The target was the N-terminal region of a bifunctional DNA primase/polymerase.

Target sequence: MDTQVALNSAITDWLARAHPMPEHARAEWAVQGVALLPLGRQFAAVRIPGPLVHAALGSADEDVVAELLSLRLRGPVIHDHRSTGPTYYALIQWHAGLIWDRGETAPCLQGDTYLGVPHIDRREPPGTYWVTPPRYEGDLCRPQAVRDLIDAGCQQFSQADAPLPGPTRGGNRSRSLAGGAGSEEVTR

Starting nanobody, numbered sequentially along the chain: EVQLVESGGGLVQAGGSLRLSCAASGFTIRDAYLYWYRQAPGKEREWVAAILSNGRTIYADSVKGRFTISRDNSKNTVYLQMNSLKPEDTAVYYCNVLRLIEPALAKSYWGQGTQVTVSS

The predicted pose of the binder on its target:
Amino acid sequence: MDTQVALNSAITDWLARAHPMPEHARAEWAVQGVALLPLGRQFAAVRIPGPLVHAALGSADEDVVAELLSLRLRGPVIHDHRSTGPTYYALIQWHAGLIWDRGETAPCLQGDTYLGVPHIDRREPPGTYWVTPPRYEGDLCRPQAVRDLIDAGCQQFSQADAPLPGPTRGGNRSRSLAGGAGSEEVTR
Amino acid sequence: EVQLVESGGGLVQAGGSLRLSCAASGFTIRDAYLYWYRQAPGKEREWVAAILSNGRTIYADSVKGRFTISRDNSKNTVYLQMNSLKPEDTAVYYCNVLRLIEPALAKSYWGQGTQVTVSS
């Protein structure tokens, strides 16, 4: 037993105190590996669509995503997989959730919402797991770093959605895109 | 619309029994987490009992062996059987349901509460 086991125990105790009855969280972890914890008391969670995270990072590879999220957010991130694809939950201080300004793209969840928080040792697919677990009790993502990640992903989506040059037709697409027109494509 | 309607509270002598009911509408309780909480005057709300989504039940230490949480999926109703009641059990009892939206995300819904008063 070493320092990491002691740290994991302290982190687990801190997470459990988000629940009104911490022993329930421990029982849920023991029975199913995931505990439902209320948001807005110890922390809030920003729900970020997986494609937006992957666009911001330039990769969907699990190991690359975990490394880059650790470097960029410097705090805990939970993964969950839905039928529509992966979703990431970045944990931030609950006060920052009260003034969160990216809600249309990535809502900050708190109040009447509970988040499935995996047991500290649950670090791999499938299902709900820590992409980047907390490093110490009270470890949270910096809210501005989370905003920056969201903005970077949004910029990539805008570029990916740009119309392709030239396929209009019938009409001189110049009136719609100025596309260059049977002429040369715009190169980058 | 989600609704939770509690019933079954009342005045009872110490040592007596009551059964609380919470009828849910607008969703099925089959896959939800089901909770009972209580709040005594001047105190913070505290958890009493739960049915987890996998069907397991758990209880607060203060009620173990005396209270039983159960459900009837065909009636979409959760119950709290309270036996061997003590004056310390006097409180407003609330039904709470965590409805799963996603595998790792749930919304919390509360009933209006039902008063239980245990006289000595």

All structures and effects on binding described here were computed, not measured in a laboratory.

## Round 1

With phenylalanine in place of both Tyr35 and Leu105, the nanobody ranked far lower than the starting design, the initial reference. Tyr35 in CDR1 had hydrogen-bonded to target Glu28, and Leu105 in CDR3 had packed against target Tyr89, Leu109 and Leu115. The variant had no reliable pose, so the missing hydroxyl, the added bulk or both could have been responsible.

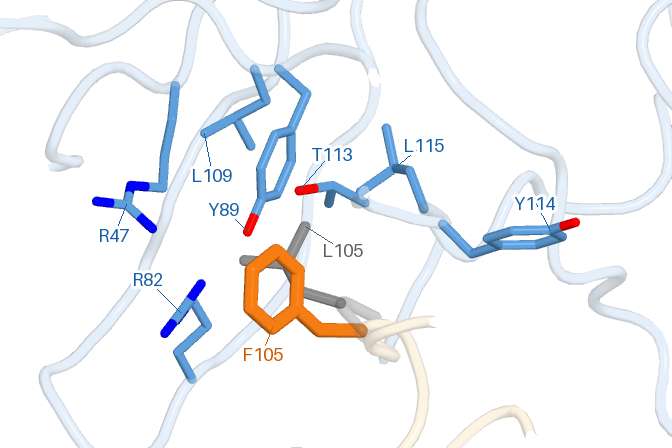
Phenylalanine in place of Leu105 near target Tyr89, Leu109 and Leu115, with the old side chain gray, the new orange and the target blue. In every panel, a dashed line is a polar contact in that particular model; the text goes by what most predictions agree on, which may be fewer bonds.

## Round 2

Phenylalanine in place of Tyr33 (CDR1) and asparagine in place of Ile58 (CDR2) made a poorer predicted binder. Phe33 still packed against target Leu36 but lacked the hydroxyl that had bonded to Gln32. The polar Asn58 only grazed target His24, where isoleucine had packed. Either loss might have mattered.

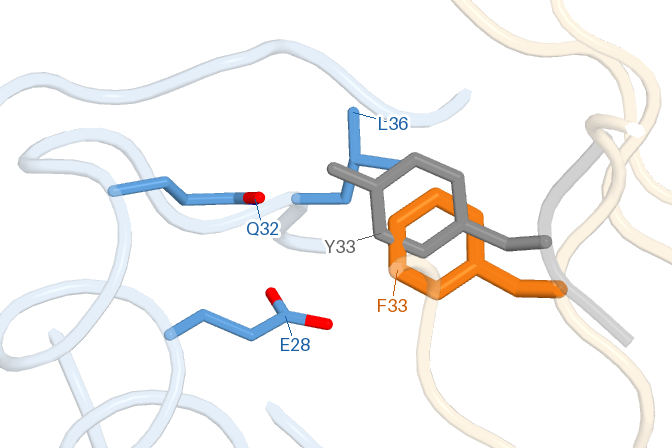
Phenylalanine in place of Tyr33, with target Glu28, Gln32 and Leu36.

## Round 3

Glutamine in place of Leu98 and proline in place of Glu102, both in CDR3, ranked far lower, and no dependable complex emerged. Leu98 had rested on target Leu36 and Tyr114, a surface probably ill suited to a polar amide. Proline constrained the backbone and could not reproduce Glu102's salt bridge to target Arg82.

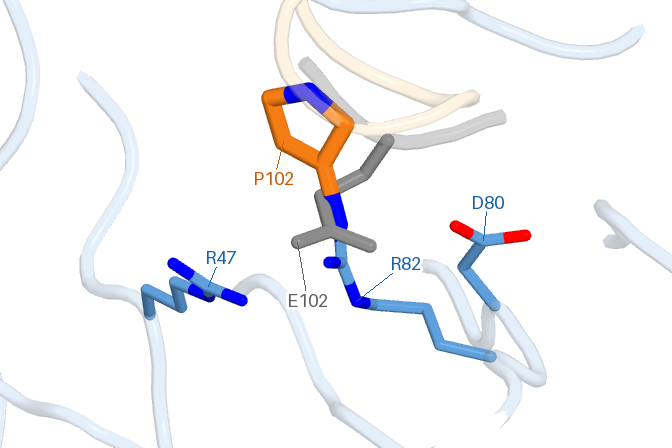
Proline in place of Glu102, with target Arg47, Asp80 and Arg82.

## Round 4

The variant with leucine in place of Tyr33 and arginine in place of Ser108 (CDR3) was a poorer predicted binder. Leu33 kept contact with target Leu36 but not the bond to Gln32. Arg108 gained a hydrogen bond to target Tyr114, apparently too little to offset that loss and the loss of serine's backbone bond to Asp112.

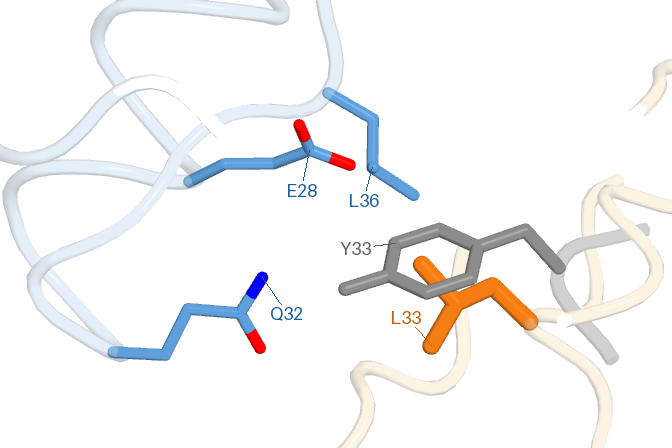
Leucine in place of Tyr33, with target Glu28, Gln32 and Leu36.

## Round 5

Asparagine in place of Tyr33 and methionine in place of Leu98 ranked higher, and this design became the reference. Asn33 hardly reached target Leu36 and made no bond to Gln32, so Tyr33's contacts were evidently dispensable. Met98 retained the packing on target Leu36 and Tyr114. Binder Ile58 gained contact with target Glu28 and Val31, and binder Ala106 with Leu36, although Ser108 lost its backbone bond. Neither mutation could be credited alone.

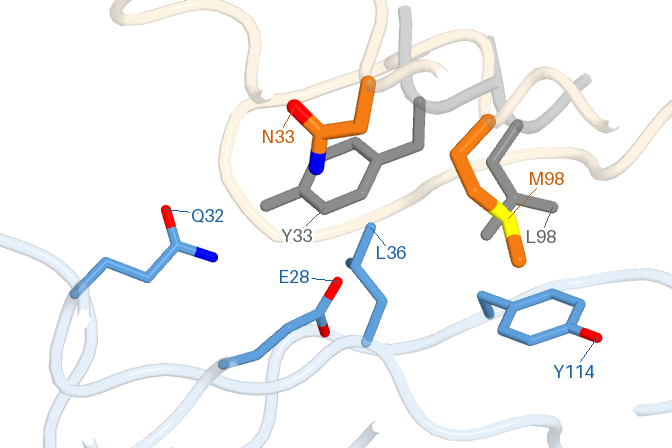
Methionine in place of Leu98 and asparagine in place of Tyr33, with target Glu28, Gln32, Leu36 and Tyr114.

## Round 6

Leucine in place of Pro103 and phenylalanine in place of Ser108 gave a far poorer predicted binder, with no trustworthy pose. Pro103 had only brushed target Asp80, His81 and Arg82, while Ser108 had lain against Tyr114. Losing proline's rigidity or crowding position 108 may have disturbed CDR3.

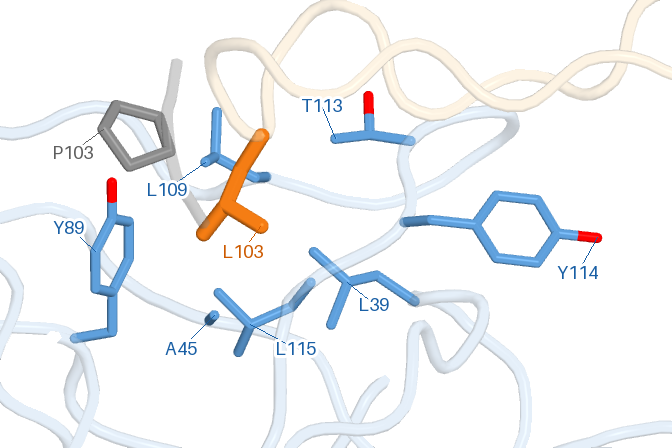
Leucine in place of Pro103, overlaid on the earlier pose, with target residues including Tyr89, Leu109 and Leu115.

## Round 7

With leucine in place of Asn54 (CDR2) and isoleucine in place of Leu105, the design ranked lower. Asn54 had lightly touched target Gln32, whereas Leu54 found no stable partner. Ile105 kept leucine's contacts and added target Thr113, while binder Glu102 lost a hydrogen bond that it made to Tyr89 in the reference.

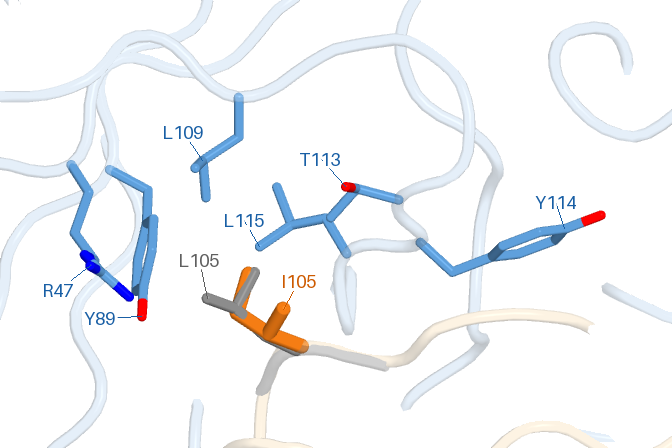
Isoleucine in place of Leu105, with target Tyr89, Leu109, Thr113 and Leu115.

## Round 8

Alanine in place of Leu105, tried alone, produced a poorer predicted binder. Its methyl group only skimmed target Leu109, Thr113 and Tyr114, and binder Ala104 lost its backbone bond to target Asp80. The hydrophobic pocket seemed to need a larger side chain to fill it.

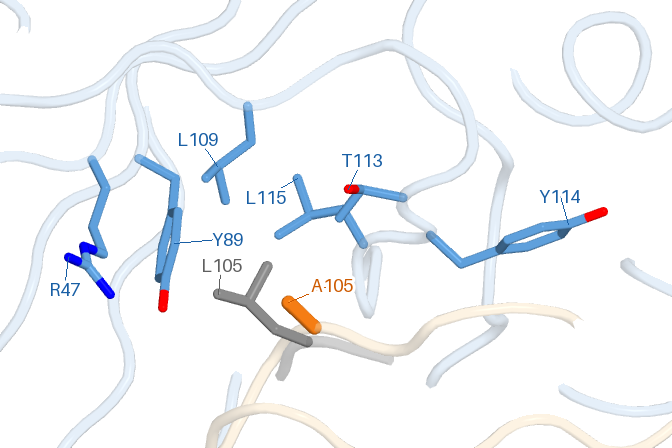
Alanine in place of Leu105, with target Tyr89, Leu109 and Leu115.

## Round 9

Arginine in place of Tyr35 ranked lower. It packed on target His24, as tyrosine did in the reference, and turned the hydrogen bond with Glu28 into a salt bridge. Charge pairing was insufficient, perhaps because arginine is more flexible and costlier to strip of water.

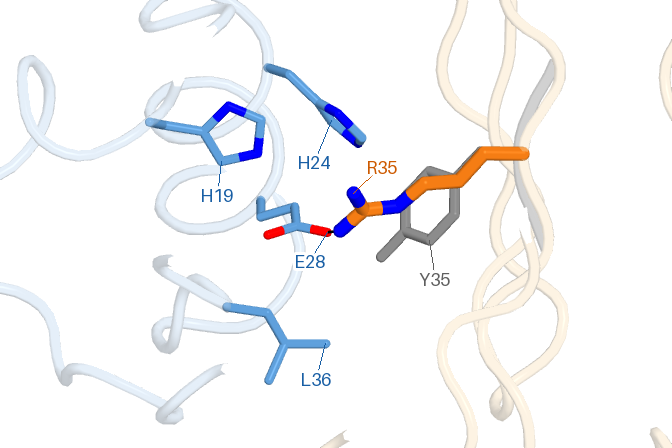
Arginine in place of Tyr35, with target His24 and Glu28.

## Round 10

Leucine in place of Met98 and phenylalanine in place of Leu100 (CDR3) yielded a better predicted binder and the next reference. Position 98 kept its partners, while Phe100 packed against target Leu36, which Leu100 had scarcely reached. Binder Tyr37 and Pro103 also gained packing on target Met21 and Arg82, respectively. The larger ring plausibly covered more nonpolar surface, though this round did not isolate it.

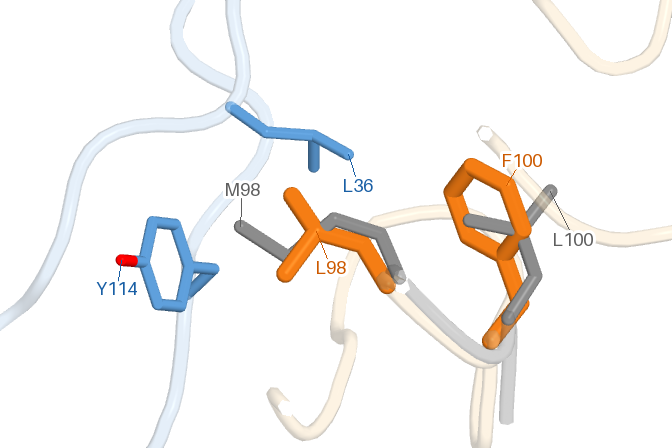
Leucine in place of Met98 and phenylalanine in place of Leu100, with target Leu36 and Tyr114 and the old binder overlaid on the new pose.

## Round 11

Lysine in place of Tyr35 lowered the ranking. It packed against and hydrogen-bonded to target His24 but left Glu28 unpaired with this position. Again, a flexible cation seemed a poor substitute for a rigid ring bearing a hydroxyl.

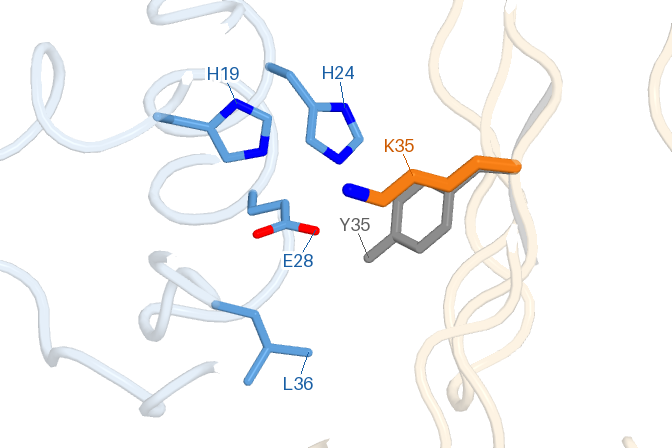
Lysine in place of Tyr35, with target His24 and Glu28.

## Round 12

Threonine in place of Pro103 left the ranking about level, and the reference stood. Packing on target Arg82 gave way to a hydrogen bond with Asp80, apparently an even trade.

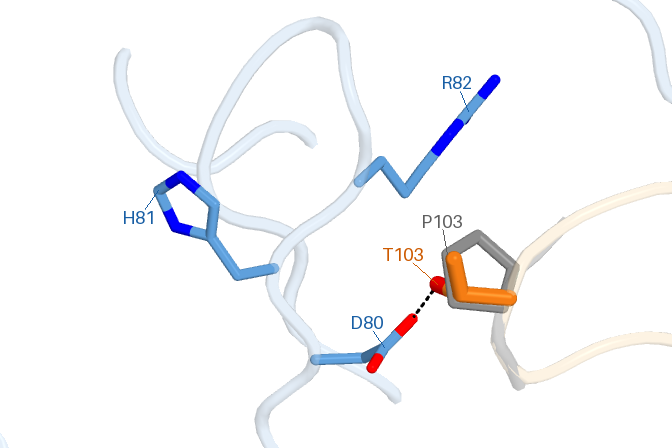
Threonine in place of Pro103, with target Asp80, His81 and Arg82.

## Round 13

A poorer predicted binder resulted from methionine in place of Tyr35 and leucine in place of Phe100. Met35 packed on target His24 but lost the bond to Glu28, and Leu100 offered Leu36 a smaller surface. The pose shifted, with framework residues Tyr37 and Trp47 leaving target Met21 and His24, respectively. Both mutations may have contributed.

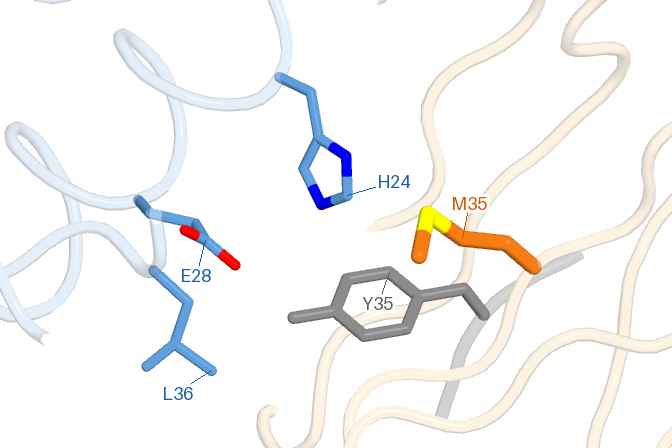
Methionine in place of Tyr35, with target His24, Glu28 and Leu36.

## Round 14

Leucine in place of Arg56 (CDR2) and phenylalanine in place of Leu105 ranked far lower. Leu56 packed on target Val31 but lost arginine's hydrogen bond to its backbone. Phe105 kept leucine's partners and added Thr113, so the contacts hardly explained so large a drop. Its presence in round 1 too suggested that the ring fitted poorly.

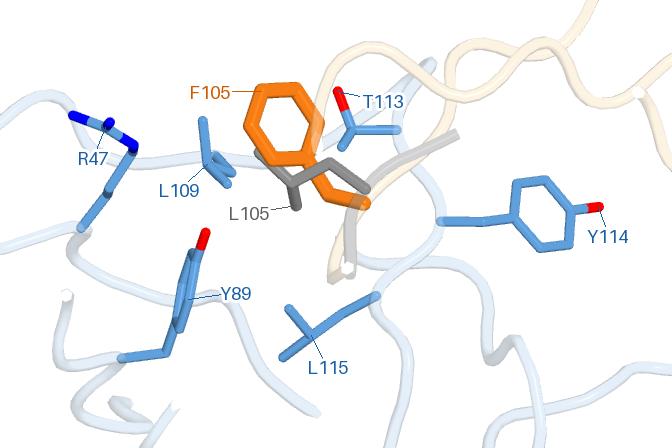
Phenylalanine in place of Leu105, with target Tyr89, Leu109, Thr113 and Leu115.

## Round 15

Methionine in place of Leu98 made a better predicted binder, which became the reference. The contacts with target Leu36 and Tyr114 were unchanged, though the unbranched chain may have fitted them more closely. This design differed from that of round 5 only by Phe100, supporting a benefit from that ring as well.

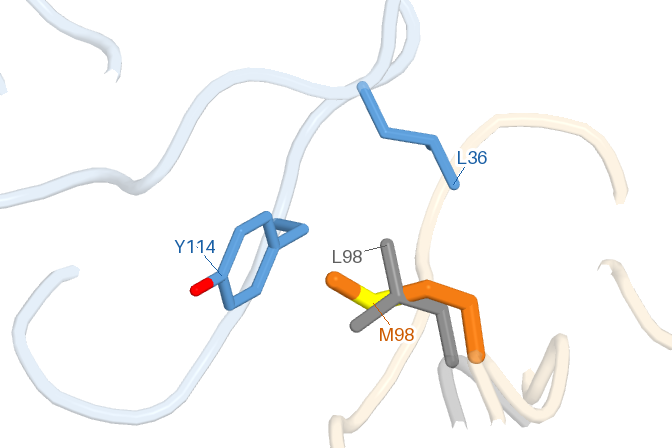
Methionine in place of Leu98, with target Leu36 and Tyr114.

## Round 16

With tyrosine in place of Arg56 and lysine in place of Ala104 (CDR3), the nanobody ranked lower. Tyr56 kept the packing on target Val31 without the hydrogen bond. Lys104 reached target Val34 and retained the backbone pairing with Gly116, but lost the backbone bond to Asp80 and formed no salt bridge there.

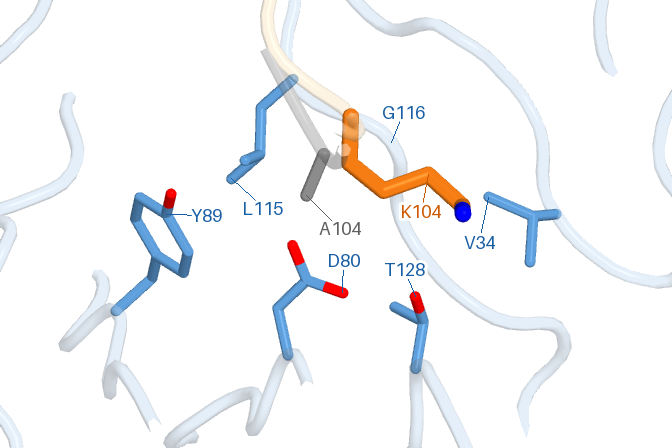
Lysine in place of Ala104, with target Val34, Asp80 and Gly116.

## Round 17

Isoleucine in place of Leu105 ranked about the same as the reference and was not kept. It preserved packing on target Tyr89, Leu109 and Leu115 and added Thr113. The pocket apparently accepted either isomer, pointing to Leu54 as the likelier problem in round 7.

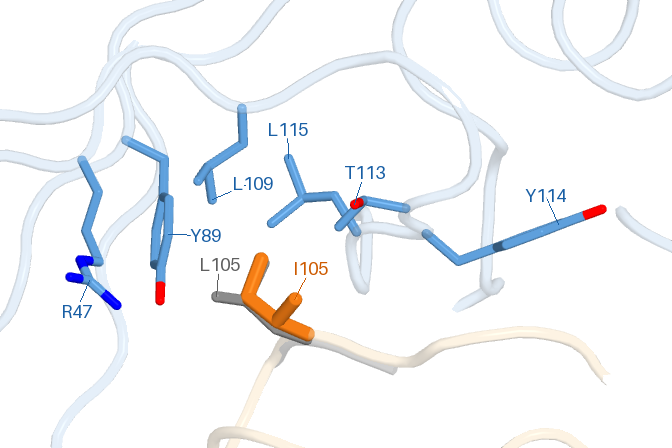
Isoleucine in place of Leu105, with target Tyr89, Leu109, Thr113 and Leu115.

## Round 18

Tyrosine in place of Arg56 was neither a better nor a poorer predicted binder, so the reference stayed. Packing on target Val31 persisted, and the lost hydrogen bond seemed to matter little. This implicated Lys104 in round 16 and added to the suspicion of Phe105 in round 14.

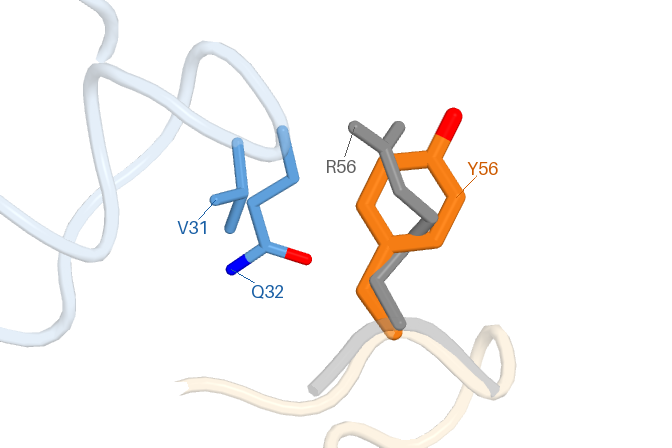
Tyrosine in place of Arg56, with target Val31 and Gln32.

## What the predictions favored

The best design came from round 15. Carrying Asn33, Met98 and Phe100, it ranked far higher than the start and had a confidently predicted interface.

Final sequence: EVQLVESGGGLVQAGGSLRLSCAASGFTIRDANLYWYRQAPGKEREWVAAILSNGRTIYADSVKGRFTISRDNSKNTVYLQMNSLKPEDTAVYYCNVMRFIEPALAKSYWGQGTQVTVSS

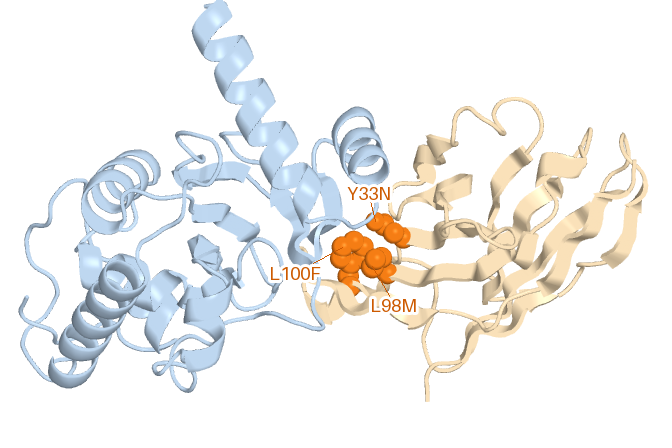
The final complex, with the target pale blue, the binder pale orange and side chains differing from the start as orange spheres.

In CDR3, the predictions favored methionine at 98 against target Leu36 and Tyr114, phenylalanine at 100 against Leu36, and leucine or isoleucine at 105 among Tyr89, Leu109 and Leu115. A small residue suited 104, whose backbone bonded to target Asp80 and Gly116. Binder Ala106 paired its backbone with target Tyr114, while Glu102 and Lys107 formed salt bridges to Arg82 and Asp112, though none of these was tested alone.

On the target's helical surface, the predictions favored binder Tyr35 against His24 and Glu28, flanked by Tyr37, Trp47 and Ile58. Position 56 accepted arginine or tyrosine, and 103 proline or threonine. They argued against a cation at 35 and alanine at 105 and, less directly, against phenylalanine at 105, lysine at 104, leucine at 54 and bulky residues at 108.